The target is the retrovirus-related Pol polyprotein from transposon RE1 of Vitis, possibly a single domain of it.

Target sequence: MMTQIMSYNTAHEIWESLRRSFTSASQAHIMELRLHLQTIRKGGLSMLDYMLRICNICDNLIAIGELVLEQDQIMAILGGLGPEYNPFVVTITSRAEPISVEELQSHLMVFE

Starting minibinder: SSEYIRIGRALAEEMERLIDNDDADDEDDDFMDYIYGQFEYLARYSDDPDVIEIYRRLRRLMRRR

Predicted complex (target, then binder):
Amino acid sequence: MMTQIMSYNTAHEIWESLRRSFTSASQAHIMELRLHLQTIRKGGLSMLDYMLRICNICDNLIAIGELVLEQDQIMAILGGLGPEYNPFVVTITSRAEPISVEELQSHLMVFE
Amino acid sequence: SSEYIRIGRALAEEMERLIDNDDADDEDDDFMDYIYGQFEYLARYSDDPDVIEIYRRLRRLMRRR
């Protein structure tokens, strides 16, 4: 929905929409979205559904002009996987070089 | 390209129009500062050439206002 709306909007319309959201956004709402991102759990969701929900939270933050660091997204994904994934999480967090979100997602899709 | 790249380019386009036409109010100026800060942070931690290009474009615009 948001992508389709943005595809048809002029630069002025995009500016006005995001400026209004920025002006009206409360610090409490921003903190709620960031807390949700840090606390979301995969639980019984498929890996795809879990990752789509995280993407949706990130999209909501971006829509009000908030930064979402790639490392924040990675830590959110890893943090909600559950204990059966602990050996994988240790492997990822022990890497000498940071993993991209795209590479992490491709590894996780193999589990299911 | 990712959705924030499309959004960033649109934001830079409108920021440029507002600055060039002297059409920004105080709320627009506050939002300009906010958007610039967000892309400055993204560019510090991203190797994506599109992110870096948007940041540099925004930086030039901020100098002109």
């Amino acid at each position: 929905m948001m992508t389709q709306i943005m595809s048809y909007n002029t630069a002025h319309e995009i500016w006005e929409s995001l400026r209004r959201s920025f002006t009206s956004a409360s610090q409490a709402h921003i903190m709620e979205l960031r807390l949700h991102l840090q606390t979301i759990r995969k639980g019984g969701l498929s890996m795809l559904d879990y990752m789509l929900r995280i993407c949706n939270i990130c999209d909501n933050l971006i829509a009000i002009g908030e930064l979402v660091l790639e490392q924040d997204q990675i830590m959110a994904i890893l943090g909600g996987l559950g204990p059966e994934y602990n050996p994988f999480v240790v492997t990822i967090t022990s890497r000498a070089e940071p993993i991209s979100v795209e590479e992490l997602q491709s590894h996780l899709m193999v589990f299911e | 390209s990712s959705e924030y790249i499309r959004i960033g380019r649109a934001l830079a386009e409108e920021m440029e129009r507002l600055i060039d036409n002297d059409d920004a109010d105080d709320e627009d100026d506050d939002f300009m500062d906010y958007i610039y800060g967000q892309f400055e942070y993204l560019a510090r931690y991203s190797d994506d050439p599109d992110v870096i290009e948007i940041y540099r474009r925004l930086r030039r615009l901020m100098r002109r206002r």

All structures and binding effects here are predictions from computer-built interfaces, not measurements.

## Trial 1: position 31

F31W sharply reduces predicted binding. The binder's F31, on helix 2, nestles against target W15, L18, R19 and F22, whereas the tryptophan variant cannot be placed reliably. The larger ring may not fit this site. The starting sequence remains the working design.

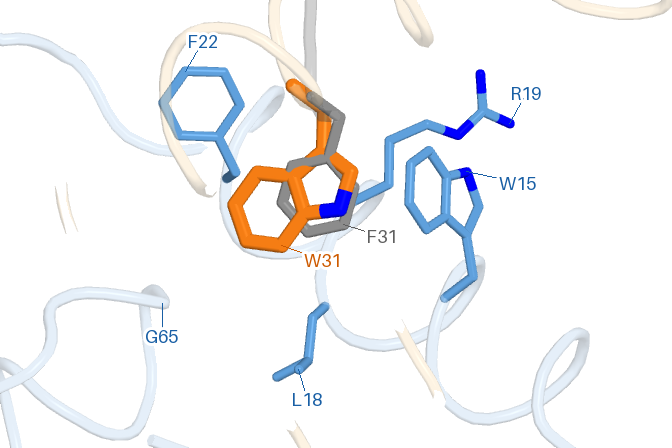
F31W beside target W15, L18, R19 and F22, with the old side chain gray, the new one orange and target residues blue. These views use one predicted model apiece and draw its polar contacts as dashes; only those that persist from model to model count as bonds in the text.

## Trial 2: position 34

With Y34H, predicted binding is improved. Like tyrosine, this helix 2 histidine rests against target F22 and hydrogen bonds to E66 and the G65 backbone, but it no longer presses on G65. A smaller polar ring may make those bonds more comfortably beside the target loop. H34 enters the working design.

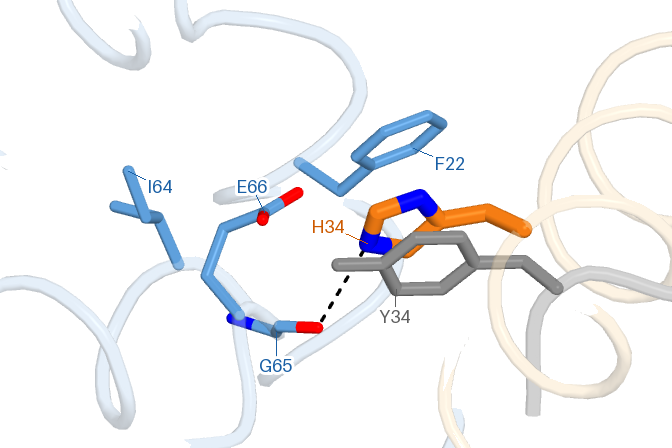
Y34H with target F22, G65 and E66.

## Trial 3: positions 14 and 41

E14Q+Y41N leaves predicted binding essentially unchanged. On binder helix 1, Q14 keeps glutamate's contacts with target A11, H12 and W15, including the hydrogen bond to H12, so a charge seems unnecessary there. Binder position 41 only skims the target with either residue. Neither replacement is kept.

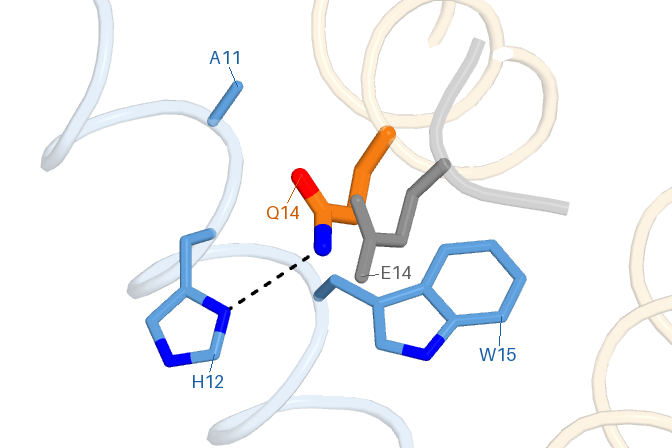
E14Q with target A11, H12 and W15.

## Trial 4: position 10

After A10G, the modelled interface is about as good as before. Removing the methyl group from helix 1 leaves only a faint touch on target A11 and I14, which suggests that this contact contributes little. The working design retains alanine.

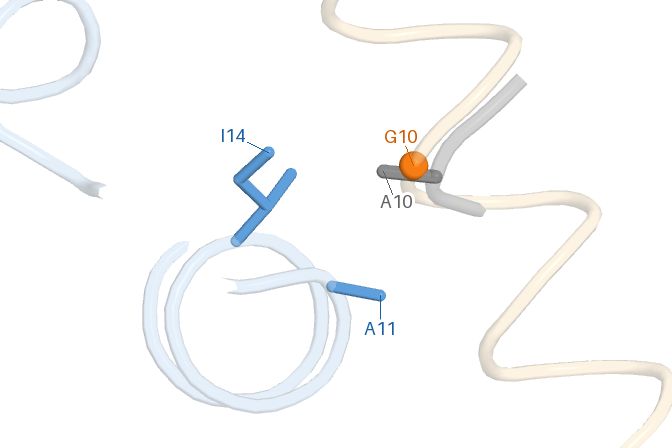
A10G with target A11 and I14.

## Trial 5: position 38

Q38R reduces predicted binding. From binder helix 2, glutamine lies along target E66 and L67 and hydrogen bonds to the L67 backbone. Arginine gives up these contacts and brings a positive charge near the target's R34. Both the lost bond and the repulsion could contribute, and Q38 stays.

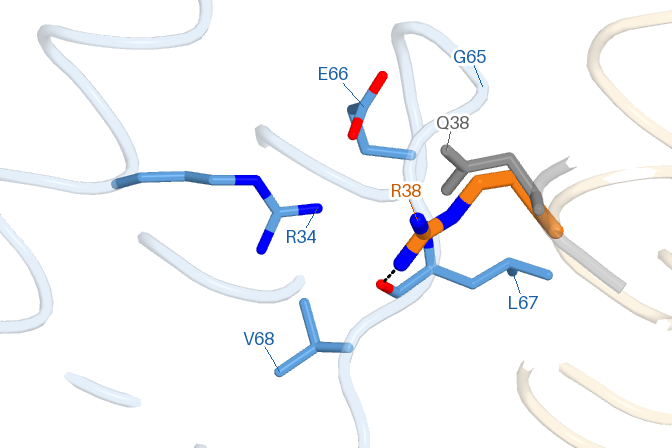
Q38R with target R34, E66 and L67.

## Trial 6: positions 39 and 45

Predicted binding is effectively unchanged by F39M+Y45E, both on helix 2. Methionine takes over phenylalanine's hydrophobic contact with target L67. Binder position 45 keeps its hydrogen bond to target Q71, which uses the binder's backbone and so needs no particular side chain. The pair is not carried forward.

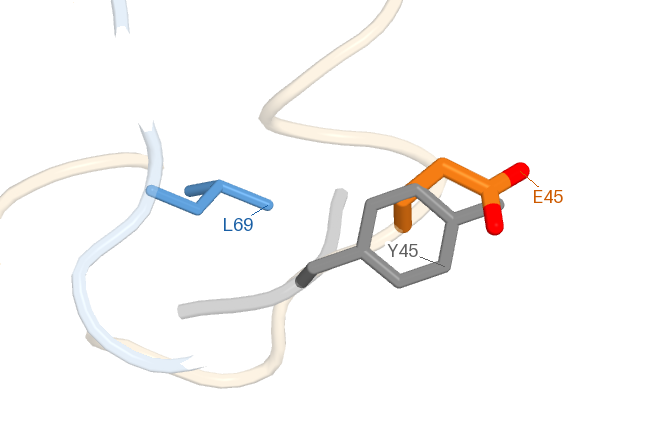
Y45E with target L69.

## Trial 7: positions 13 and 27

E13L+E27A makes no appreciable difference to predicted binding. The binder's L13 meets target A11 as glutamate did. On helix 2, A27 loses a salt bridge to target R19 and most of the contact with T23. That bridge appears dispensable, perhaps because binder D28 also pairs with R19. Both glutamates remain.

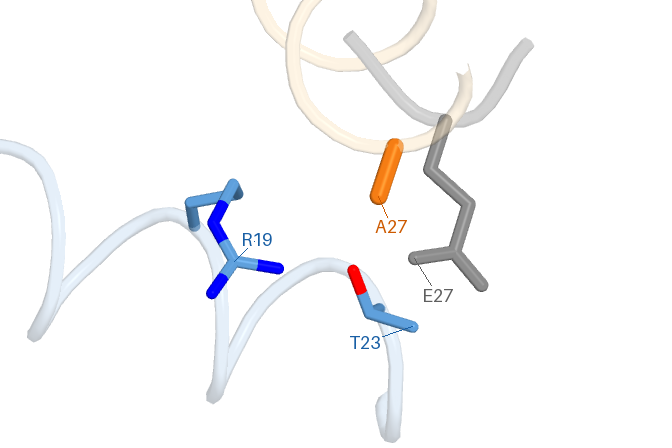
E27A with target R19 and T23.

## Trial 8: positions 3 and 45

The replacements E3L+Y45R improve the modelled interface. Near the start of binder helix 1, E3 only grazed target M6, while leucine settles against M2 and M6, a natural hydrophobic match. The binder's R45 preserves the backbone bond to target Q71, adds contact with L69 and forms a salt bridge with D72. Either replacement could account for the gain, and both join the working design.

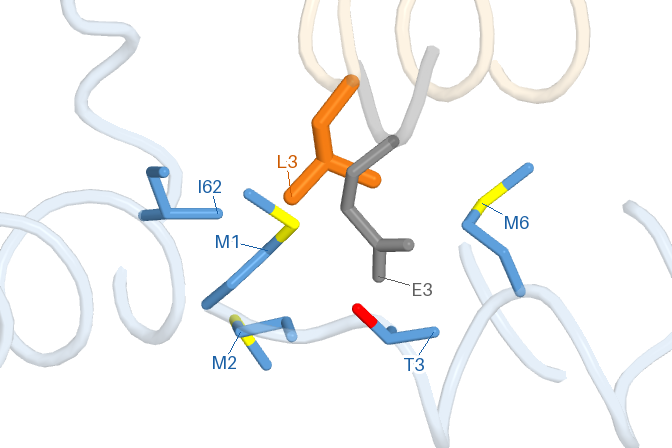
E3L with target M2 and M6.

## Trial 9: position 34

H34Y restores the starting residue, and predicted binding is greatly reduced. Tyrosine still reaches target F22 and bonds to E66, but it now leans on G65 and E66 without the hydrogen bond to the G65 backbone. As in trial 2, the smaller ring seems to suit this loop, although the contacts do not fully explain so large a drop. H34 is retained.

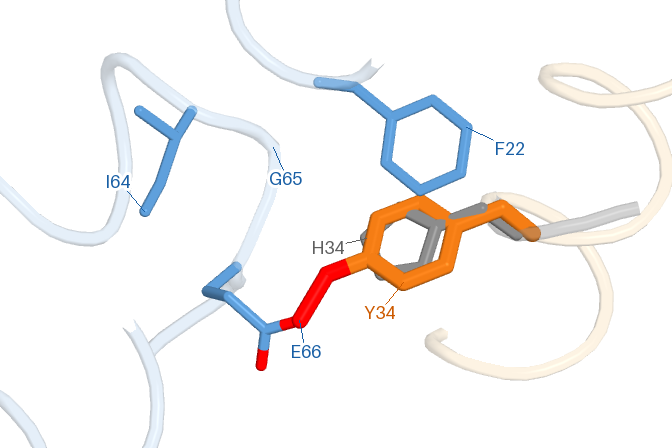
H34Y with target F22, G65 and E66.

## Trial 10: positions 18 and 31

With L18F+F31G, the modelled interface deteriorates severely, and no dependable binding arrangement emerges. In the working design, binder L18 on helix 1 and F31 on helix 2 both touch target W15. Glycine removes a broadly contacting ring and tends to destabilize helices, while phenylalanine at 18 may cause crowding. Their effects cannot be separated, and both are discarded.

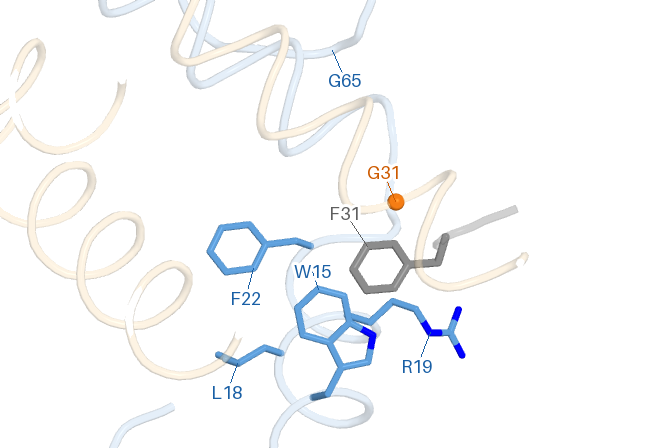
F31G with target W15, L18, R19 and F22.

## Trial 11: positions 4 and 14

Y4P+E14D improves predicted binding. The binder's Y4 spanned target V68, L69 and E70; proline touches only V68, and sits in the first turn of helix 1, where its ring is usually tolerated. The shorter D14 keeps the contacts with target A11, H12 and W15 and the bond to H12.

Nearby, binder L11 gains contact with target I14 and binder R17 hydrogen bonds to H12, while R45 loses touch with target L69. Helix 1 may be seated better, but neither replacement can be credited alone. The working design takes both.

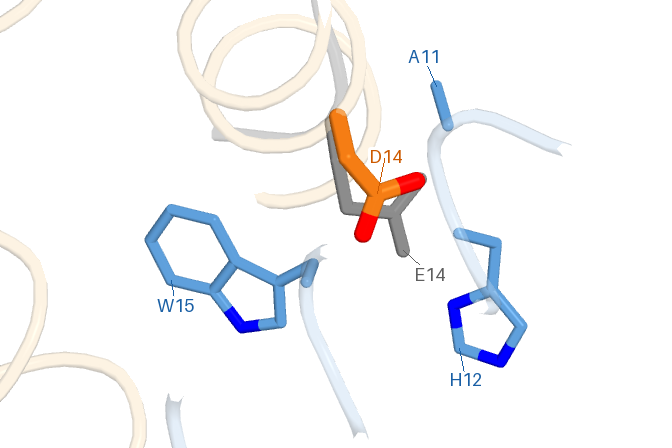
E14D with target A11, H12 and W15.

## Trial 12: position 38

Q38A brings a large reduction in predicted binding. Alanine makes no consistent contact with the target, losing both the touch on E66 and the bond to the L67 backbone. The link from binder R45 to target Q71 also disappears. Since alanine introduces no repelling charge, this result and Q38R together suggest that glutamine's own interactions matter. Q38 is kept.

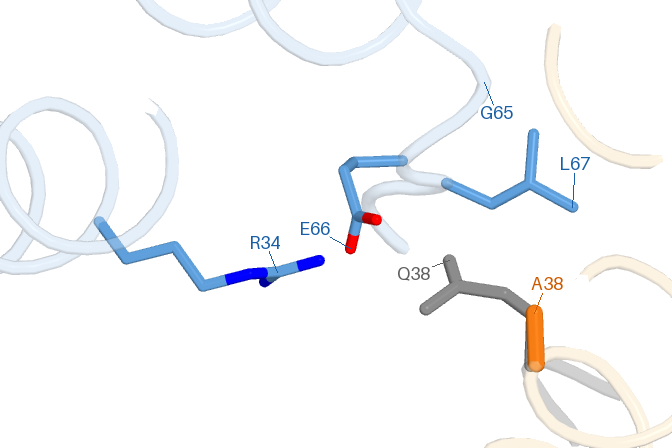
Q38A with target R34, E66 and L67.

## Trial 13: positions 18 and 31

Under L18F+F31M, predicted binding is strongly reduced, and the binder's placement becomes uncertain. Methionine is hydrophobic but may not reproduce a flat ring's fit against target W15, L18, R19 and F22. L18F is again present, however, and could itself be responsible. The working design keeps L18 and F31.

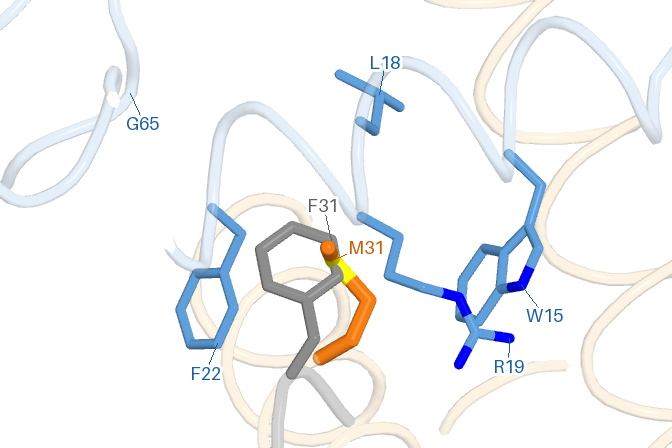
F31M with target W15, L18, R19 and F22.

## Trial 14: positions 15 and 42

M15V+L42I makes the modelled interface deteriorate markedly, leaving no trustworthy complex. Binder M15, on helix 1, normally contacts target W15, and binder L42, on helix 2, lies against target L67 and L69. Both new side chains are still hydrophobic but branch close to the backbone, which could spoil their fit or weaken the helices. Which matters more is unresolved, and neither is adopted.

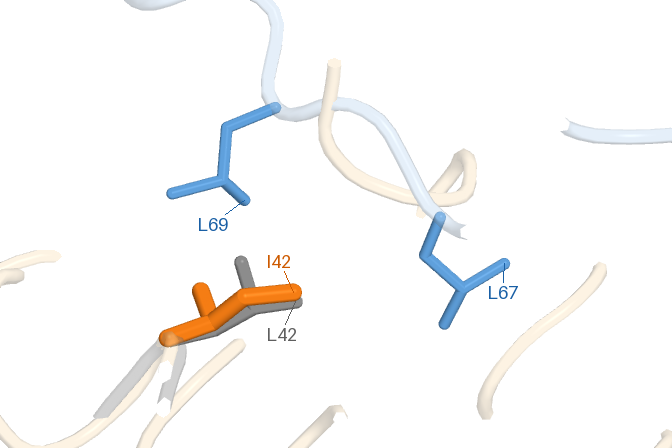
L42I, laid onto the earlier design's pose, with target L67 and L69.

## Trial 15: positions 11 and 18

For L11N+L18M, predicted binding is much reduced, with no well-defined position for the binder. On helix 1, binder L11 had covered target I14, W15 and L18, and binder L18 had flanked W15. A polar asparagine is a plausible mismatch for this oily surface, though the flexible methionine may share the blame. Both leucines stay.

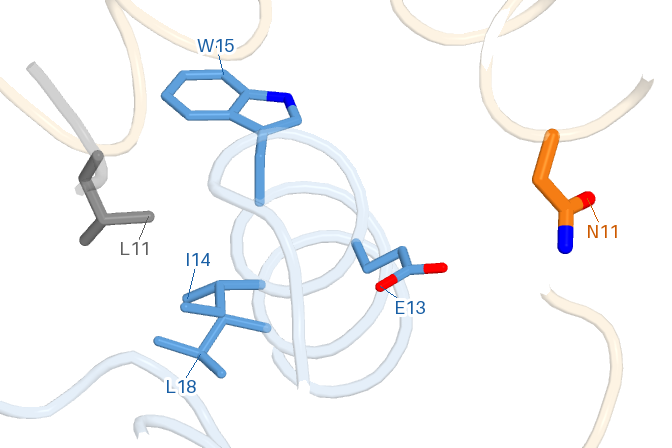
L11N, laid onto the earlier design's pose, with target I14, W15 and L18.

## Trial 16: positions 10 and 17

A10L+R17N reduces predicted binding. The binder's L10 touches target A11 and I14 just as alanine did, while N17 trades arginine's hydrogen bond to target H12 for contact with Y8. Binder L3, I7 and L11 lose their contacts with target M2, M6 and I14, respectively. The added bulk or the missing bond may shift helix 1. The pair is set aside.

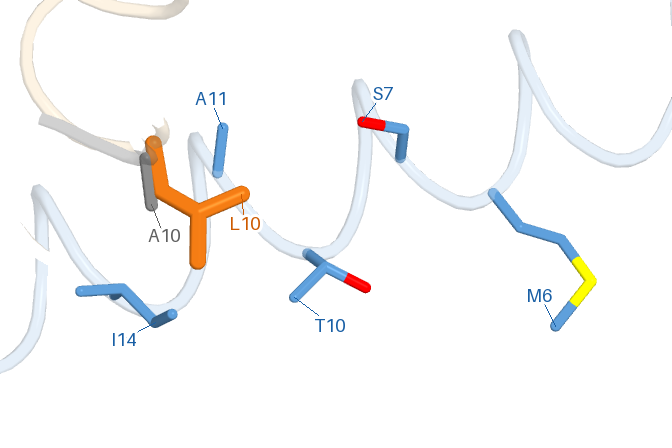
A10L with target A11 and I14.

## What the predictions favor

The best design is the working design from trial 11, carrying E3L+Y4P+E14D+Y34H+Y45R. Its predicted binding is greatly improved over the start, and its interface is modelled with confidence.

Final sequence: SSLPIRIGRALAEDMERLIDNDDADDEDDDFMDHIYGQFEYLARRSDDPDVIEIYRRLRRLMRRR

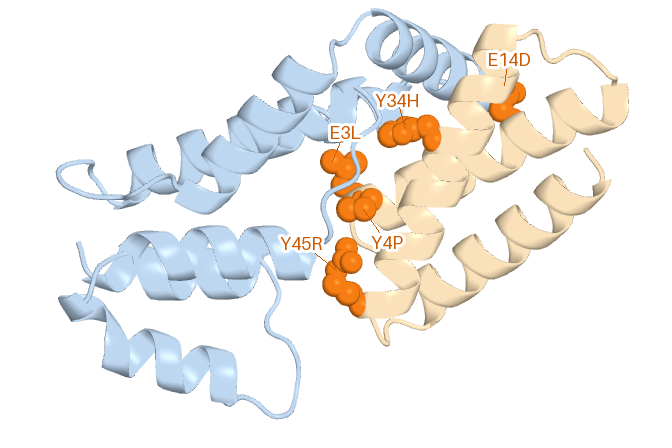
The final complex, with the target pale blue, the binder pale orange and side chains that differ from the start as orange spheres.

The predictions favor close hydrophobic coverage of the target helix bearing I14, W15, L18 and F22, supplied by binder L11, M15, L18, F31 and M32. Phenylalanine is the preferred residue tried at 31. Every variant altering binder 11, 15, 18 or 31 fares far worse, although only F31W was tested alone.

Along the target loop from G65 to L69, they favor well-fitted hydrogen-bonding side chains: histidine at binder 34 and glutamine at 38. Hydrophobic residues at binder 39 and 42 cover target L67, with leucine the safer choice at 42.

At the margins, the favored combinations are binder L3 with R45 and P4 with D14, along with a small residue at 10 and R17 reaching target H12. Binder positions 13, 27 and 41 appear more forgiving. The predictions argue against changing size or polarity around target W15, putting tyrosine at binder 34, and either shortening Q38 or giving it a positive charge beside target R34.